A methionine on a β-strand lies amid the binding site of our target, a HotDog ACOT-type domain-containing protein from an unclassified Rhizobium. Other strand residues, a helix and loops complete the site, which faces an 80-residue helical minibinder.

Target sequence: MECSDIPTGATNCLFAEMIFPEQANHYGTLYGAKGLEMMGRAAFVAASRFARQPVVMAATDSVRFRKPVPIGSLLEFTAVVTRCGHASMTVLVEATMENLTSGRRHQAMTGRFEMVAVNEHGRPAPLQNNCHVEILEETHS

Starting binder: MLTAEQLINIAEYAIDKGKSPVPVLVIQHIAGGGLVSKEIVEELLKRMTPEQKEKFREEFRQEAEQDELFREIYKEVFES

The predicted pose of the binder on its target:
Amino acid sequence: MECSDIPTGATNCLFAEMIFPEQANHYGTLYGAKGLEMMGRAAFVAASRFARQPVVMAATDSVRFRKPVPIGSLLEFTAVVTRCGHASMTVLVEATMENLTSGRRHQAMTGRFEMVAVNEHGRPAPLQNNCHVEILEETHS
Amino acid sequence: MLTAEQLINIAEYAIDKGKSPVPVLVIQHIAGGGLVSKEIVEELLKRMTPEQKEKFREEFRQEAEQDELFREIYKEVFES
């Protein structure tokens, strides 16, 4: 019997990072590219756990940088696989900024990441898990 | 770590889906692999329509404003 549900806890990612000066631009806020890379790591972990196969980030969609993230902020990342196809997974990543003194929290950035299971050549390989996103990917033609 | 062939194949997947390959290049560069180069960018351009090239150039230029490697490649590929 194979796992047939959308996993809870086992396929998500939760980690947090403090933002240091070397990660920030001239204005003292996190570089967009560094934020994208951090989100990509969260998506990689979630997709790796979901697939238990080699995966890569192949594309992004709907990446939003909603608020600048100052040096010294805590940035919490959550990533969840929300949909999968033959070789692909859509991972929703959210990053929440917390001011450590005030405890105030804001959604800092979000994005959808297309993660793809790959063979040794970097080309798509079929997901070998029991993905049940039947209605979302009902077309197999 | 990826090979140049693997990076090209991954970026080509994005291009074929009508998506930008720039995020793939950014993430690979920030991860420290050292694989992003003028040669890779030139190879990807061969796989793009004129419309895709124009969008790619602008997106790449935006990254070049924030990153020395992308700036050097932009200068070499698009300004010379």

Every structure here, and every gain or loss in binding, is estimated by computation rather than measured. Each mutant is built on and compared with the incumbent, the best design so far.

## Mutant 1: E12W and V24W

Q: Binder Glu12, in helix 1, grazes target Arg123, while Val24, in helix 2, packs against target Met57 and Ala58. Is E12W with V24W predicted to be harmful or helpful to the complex?

A: Very harmful, and the starting design stays. No reliable pose emerges. Tryptophan may be too bulky for the valine's place against the strand, but the loss of negative charge near the arginine could also matter.

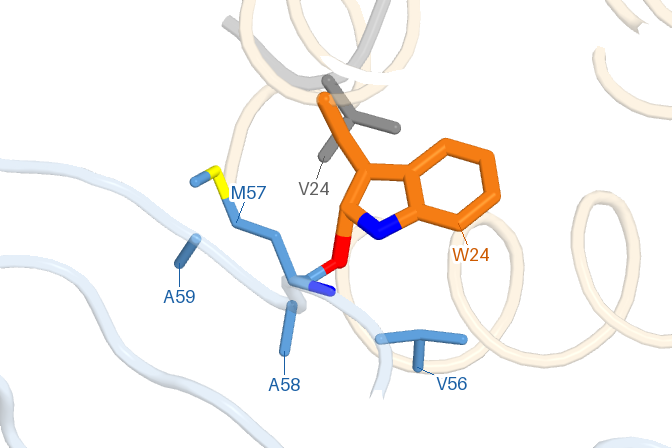
V24W beside target Val56 to Ala59, with the old side chain gray, the new one orange and target residues blue. Dashes in these pictures mark polar contacts in a single prediction; a bond that most other predictions lack is treated as absent in the text.

## Mutant 2: I27T

Q: Binder Ile27, in helix 2, rests on target Leu36 and Met57. Is I27T expected to improve binding, or is it a liability?

A: It is a predicted liability and is dropped. The model cannot place this mutant with confidence. Smaller and more polar than isoleucine, threonine probably covers these hydrophobic side chains less well.

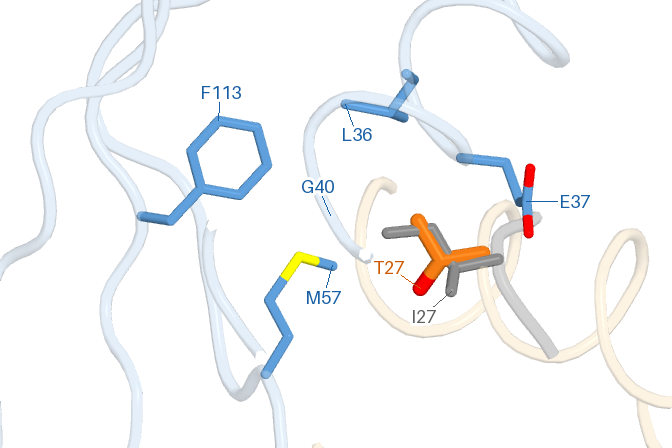
I27T with target Leu36, Glu37, Gly40 and Met57.

## Mutant 3: N9V and I10V

Q: In binder helix 1, Asn9 hydrogen-bonds to the target's His121 backbone and to Arg123, against which it also packs. Ile10 lies on target Val56 and Ala58. With N9V and I10V, is predicted binding increased, decreased or unchanged?

A: Greatly decreased, with no dependable pose, so neither is kept. Valine cannot make asparagine's side-chain hydrogen bonds, and it is a carbon short of isoleucine. Either loss could be responsible.

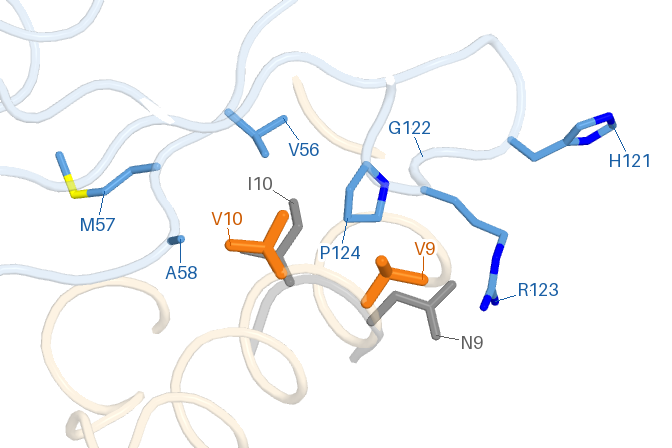
N9V and I10V with target Val56 to Ala58 and His121 to Pro124.

## Mutant 4: P23F

Q: Binder Pro23, early in helix 2, sits against target Thr60. Does P23F weaken or strengthen the modelled association?

A: It weakens it sharply and is discarded. The binder's placement becomes uncertain. A phenyl ring may not fit where the compact proline meets the strand, and the helix also loses proline's backbone constraint.

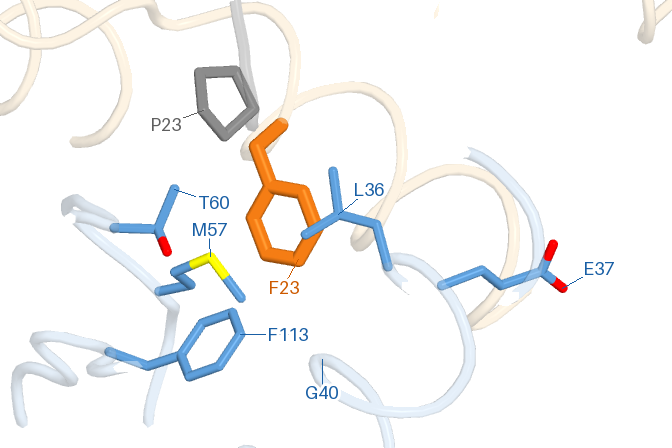
P23F with target Leu36, Met57, Thr60 and Phe113.

## Mutant 5: P23F and I27M

Q: Binder Pro23 contacts target Thr60, and Ile27, a turn further along, contacts target Leu36 and Met57. Does P23F with I27M compromise predicted binding relative to the incumbent?

A: Yes, severely, and the starting design stands. Again there is no trustworthy pose. P23F alone does similar damage, so we learn only that a flexible methionine at position 27 does not rescue it.

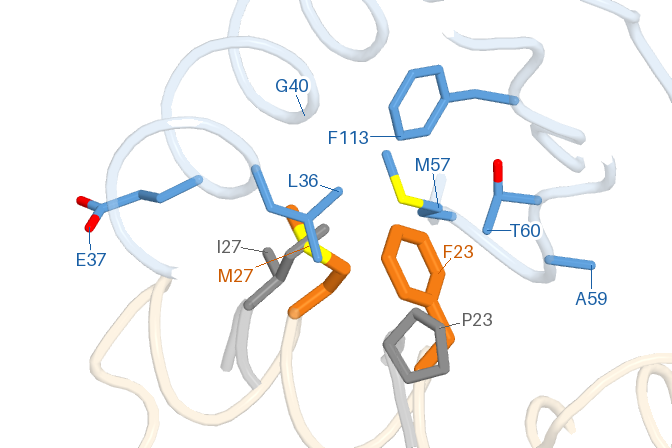
P23F and I27M with target Leu36, Met57 and Thr60.

## Mutant 6: I27Y

Q: Binder Ile27 bridges Leu36 on the target's helix and Met57 on its strand. Would you expect I27Y to destabilise the complex?

A: No, the complex is predicted to be stabilised, and this mutant becomes the incumbent. Tyr27 keeps the contact with target Met57 and trades Leu36 for Glu37 and Gly40. Glycine has no side chain, which plausibly leaves room for a flat ring against the helix. Better surface coverage would also explain why tyrosine helps where the small threonine hurts.

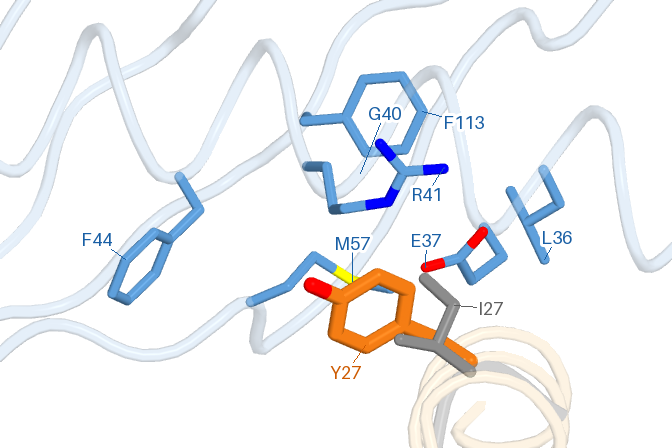
I27Y with target Leu36, Glu37, Gly40 and Met57.

## Mutant 7: P23A

Q: In the Tyr27 incumbent, binder Pro23 packs against target Thr60. Is P23A predicted to be harmful or helpful?

A: Strongly harmful, so proline stays. No convincing pose is found. Since both a smaller and a larger residue do badly, crowding cannot be the whole explanation. The proline ring's particular shape or rigidity probably matters.

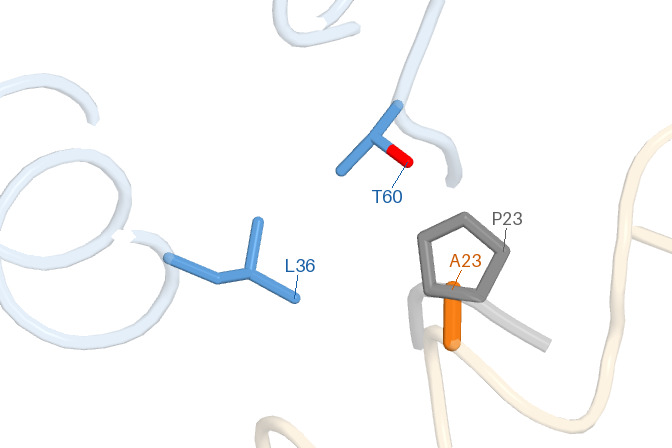
P23A with target Leu36 and Thr60.

## Mutant 8: I10E

Q: Binder Ile10 covers Val56 and Ala58 on the target's strand. Should I10E improve modelled binding, or is it a liability?

A: It is a major liability in the model, which finds no secure pose, and it is set aside. Burying glutamate here would likely strip water from its charge without offering a compensating partner.

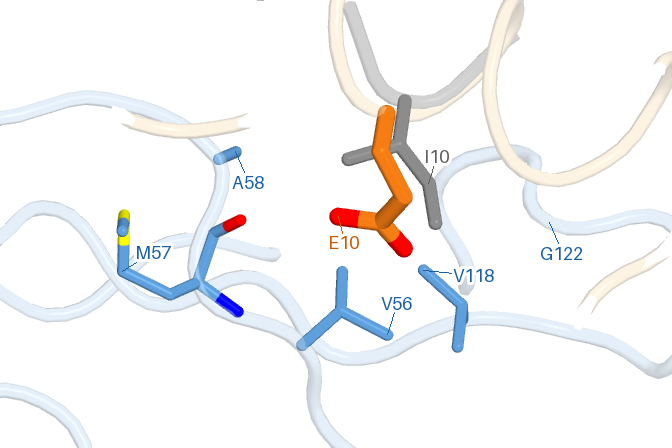
I10E laid onto the earlier design's pose, with target Val56, Ala58 and Gly122.

## Mutant 9: N9P and Y27W

Q: Binder Asn9 hydrogen-bonds to target Arg123 and the His121 backbone, while Tyr27 meets target Glu37, Gly40 and Met57. Classify the predicted effect of N9P with Y27W on binding: increased, decreased or unchanged?

A: Decreased by a wide margin, leaving the incumbent in place and the mutant's pose unresolved. Proline removes the hydrogen-bonding side chain and may distort helix 1. Tryptophan could be too large, but this pair cannot establish that.

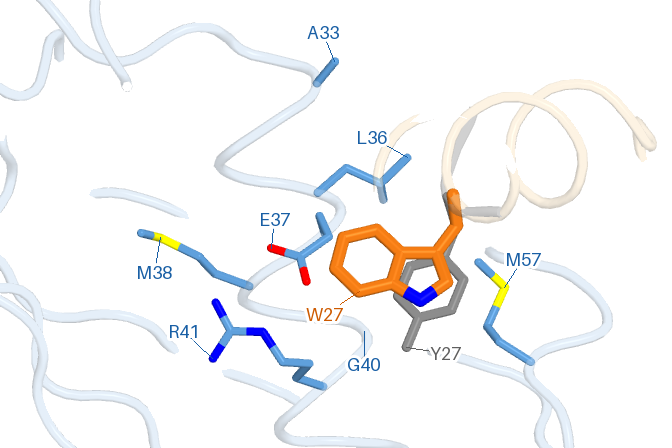
Y27W laid onto the earlier design's pose, with target Leu36, Glu37, Gly40 and Met57.

## Mutant 10: A11L and E63M

Q: Neither binder Ala11, in helix 1, nor Glu63, in helix 4, touches the target consistently. Do A11L and E63M together weaken or strengthen the predicted association?

A: They strengthen it greatly, and both enter the incumbent. Leu11 only brushes target Ala58, and Met63 has no lasting target contact. Elsewhere, binder Ile10 gains packing with target Val116 and a backbone-to-backbone hydrogen bond with Gly122, while binder Tyr13 stops packing against target Glu114. The new hydrophobic side chains may settle the binder's own helices, but the benefit cannot be assigned to either one.

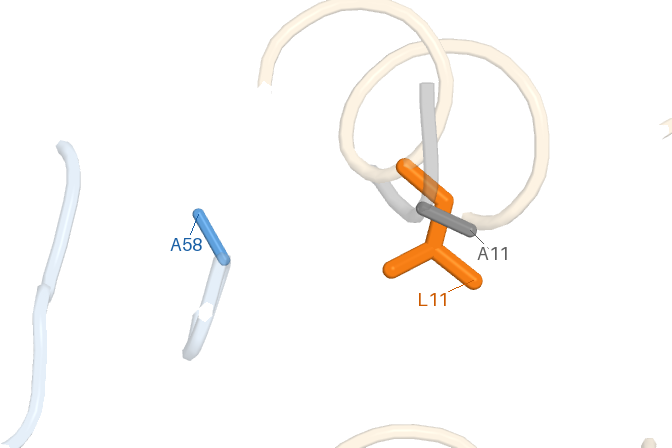
A11L with target Ala58.

## Mutant 11: E5S and Q6R

Q: In binder helix 1, Glu5 skims target His121. Gln6 hydrogen-bonds to the target's Glu120 backbone and packs against His121 and Gly122. Does E5S with Q6R compromise predicted binding?

A: Yes, badly, and both are rejected. The pose is too uncertain to read. Arginine may fit the loop less well than glutamine, and the pair adds net positive charge near a loop bearing target Arg123. Their effects are not separated.

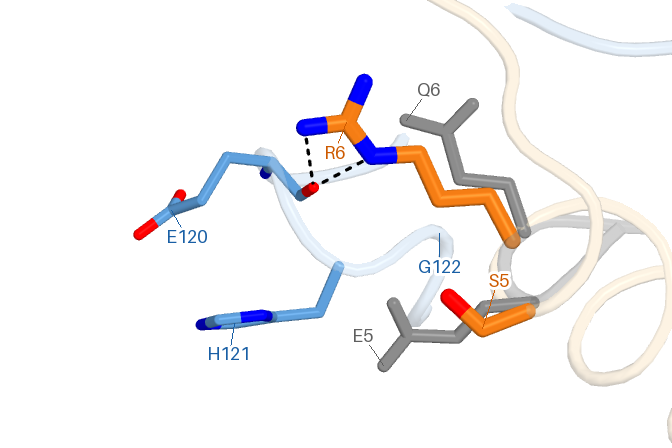
E5S and Q6R with target Glu120, His121 and Gly122.

## Mutant 12: I30L and A31S

Q: In binder helix 2, Ile30 packs against target Ala33, Lys34 and Glu37, while Ala31 just reaches Glu37. Would you expect I30L with A31S to destabilise the complex?

A: Yes, it is likely destabilised, and the incumbent holds. Leu30 retains target Ala33 and Glu37 but loses Lys34, and Ser31 still only grazes Glu37. Binder Ile10 loses its Val116 and Gly122 contacts, although binder Lys19 gains a salt bridge to target Asp61 and Tyr27 reaches target Arg41. Leucine's different branching may shift how the binder sits.

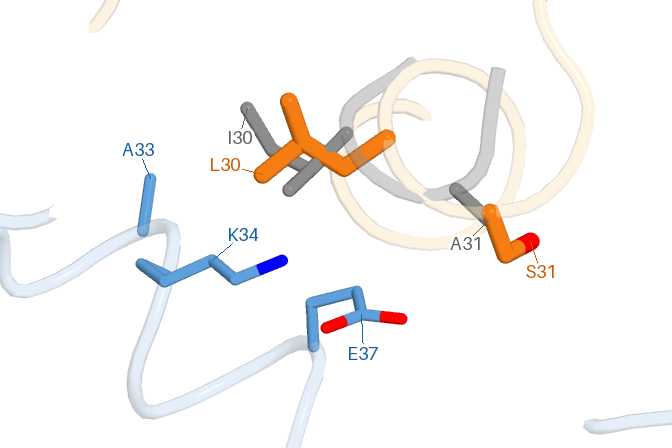
I30L and A31S with target Ala33, Lys34 and Glu37.

## Mutant 13: P23A

Q: Binder Pro23 still meets target Thr60, and the incumbent now carries Leu11 and Met63. Is P23A predicted to be harmful or helpful in this background?

A: Very harmful again, with no credible pose, and it is not adopted. Gains elsewhere apparently cannot replace the proline's packing or its shaping of helix 2.

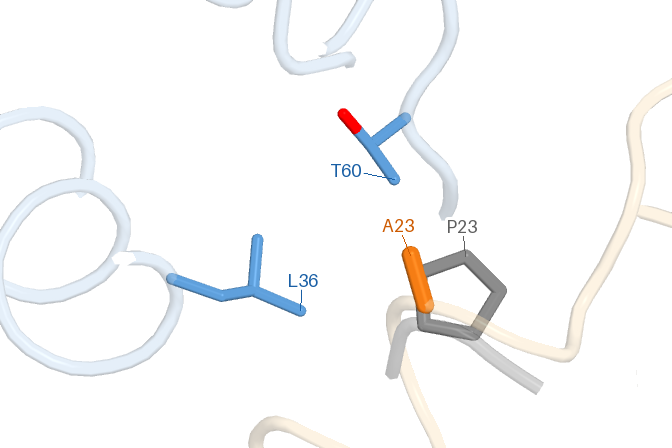
P23A beside target Leu36 and Thr60.

## Mutant 14: I8L and V22Y

Q: Binder Ile8, in helix 1, and Val22, in helix 2, make no persistent target contact. Is I8L with V22Y expected to improve binding, or is it a liability?

A: It is a large predicted liability and goes no further. Neither new side chain engages the target, yet binder Ile10 loses its hold on target Val116 and Gly122. An indirect effect through the binder's fold is possible.

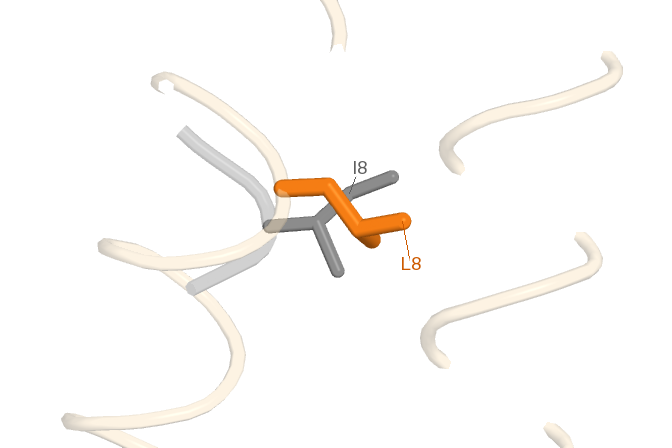
I8L, with no target residue close enough to draw.

## Mutant 15: V22Y

Q: Binder Val22 adjoins Pro23 but has no regular target partner. With V22Y alone, is predicted binding increased, decreased or unchanged?

A: Greatly decreased, so valine stays. Tyr22 has no regular partner either. Binder Ile10 loses target Val116 and Gly122, and Ile30 loses target Lys34, while Tyr13 gains packing with target Glu114 and Met63 with target Ala33. The bulky ring may disturb the binder's internal packing. V22Y could therefore account for the previous result, leaving the effect of I8L unknown.

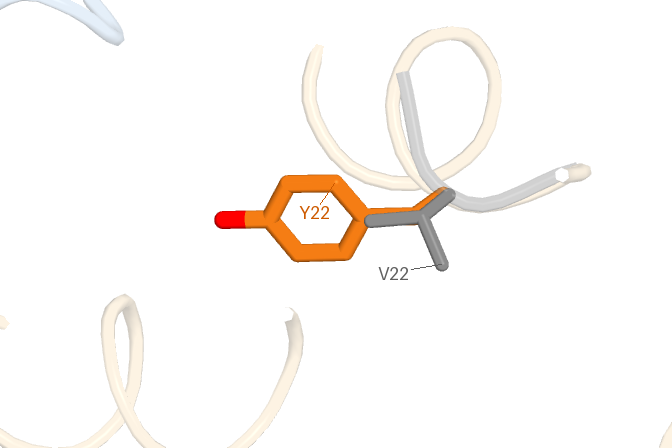
V22Y, with no target residue near enough to show.

## Mutant 16: I15L and P23A

Q: Binder Ile15, in helix 1, has no stable target contact, whereas Pro23 leans on target Thr60. Does I15L with P23A weaken or strengthen the computed association?

A: It weakens it substantially, yields no reliable pose and is dropped. P23A is damaging enough alone to explain this, so I15L cannot be judged.

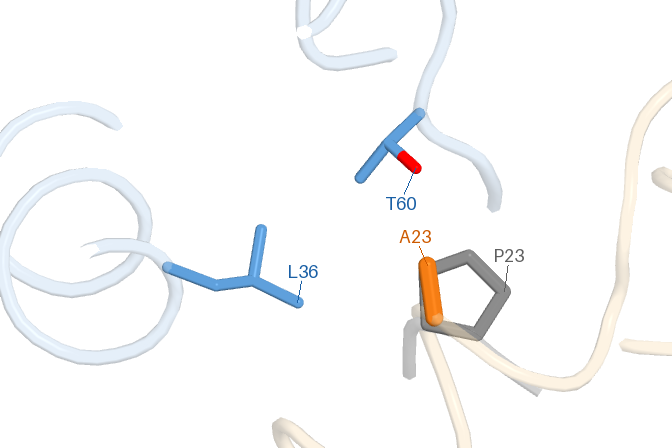
P23A near target Leu36 and Thr60.

## Mutant 17: Q28Y and A31S

Q: In binder helix 2, Gln28 makes no sustained target contact and Ala31 lightly touches target Glu37. Does Q28Y with A31S compromise predicted binding relative to the incumbent?

A: No, it is a predicted improvement, and both are kept. Tyr28 hydrogen-bonds to the target's Met57 backbone, and Ser31 packs against Glu37. Binder Tyr13 regains packing with target Glu114, and Met63 reaches target Ala33. Binder Ile10 loses Val116 and Gly122, so those contacts appear dispensable. Tyrosine's reach to the strand is a plausible cause, especially as A31S also appears in a weaker mutant, but neither substitution is tested alone.

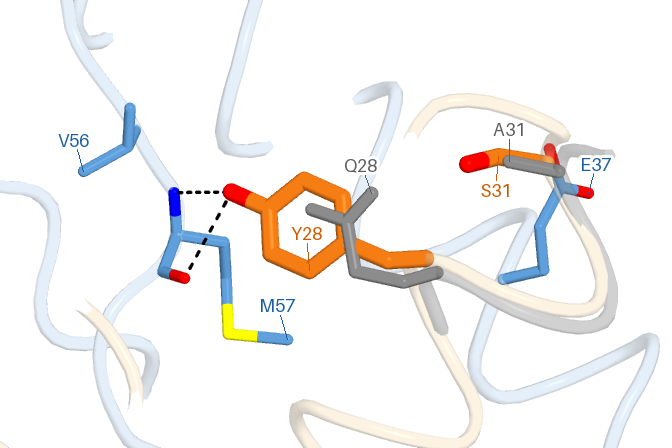
Q28Y and A31S with target Glu37, Val56 and Met57.

## What the target wants

Mutant 17 is the best design overall, carrying A11L, I27Y, Q28Y, A31S and E63M. It is predicted to bind far better than the starting design, with a confidently modelled interface.

Final binder: MLTAEQLINILEYAIDKGKSPVPVLVYYHISGGGLVSKEIVEELLKRMTPEQKEKFREEFRQMAEQDELFREIYKEVFES

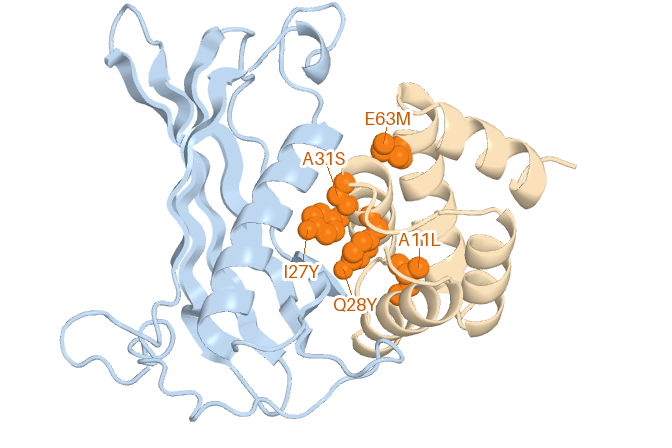
The final complex, with the target pale blue, the binder pale orange and side chains that differ from the start as orange spheres.

Along the target's strand from Val56 to Thr60, the predictions favor close-fitting nonpolar binder residues: Ile10, Val24 and especially Pro23. They favor tyrosine at binder position 27, spanning target Met57, Glu37 and Gly40, with Val26 and Ile30 retained against the target's helix. The pairs Tyr28 with Ser31 and Leu11 with Met63 are each favored together.

The target's loop from Glu120 to Arg123 appears to want polar partners, with binder Gln6 and Asn9 supplying hydrogen bonds and Glu12 a salt bridge, though none is tested singly. Binder Tyr13 hydrogen-bonds to target Glu114 and packs against Ala58, Val116 and Pro124, while binder Lys19 pairs with target Asp61. Neither is varied.

The predictions argue against glutamate at binder position 10, threonine at 27, and alanine or phenylalanine at 23. They also disfavor tyrosine at 22, even though that position has no steady contact with the target.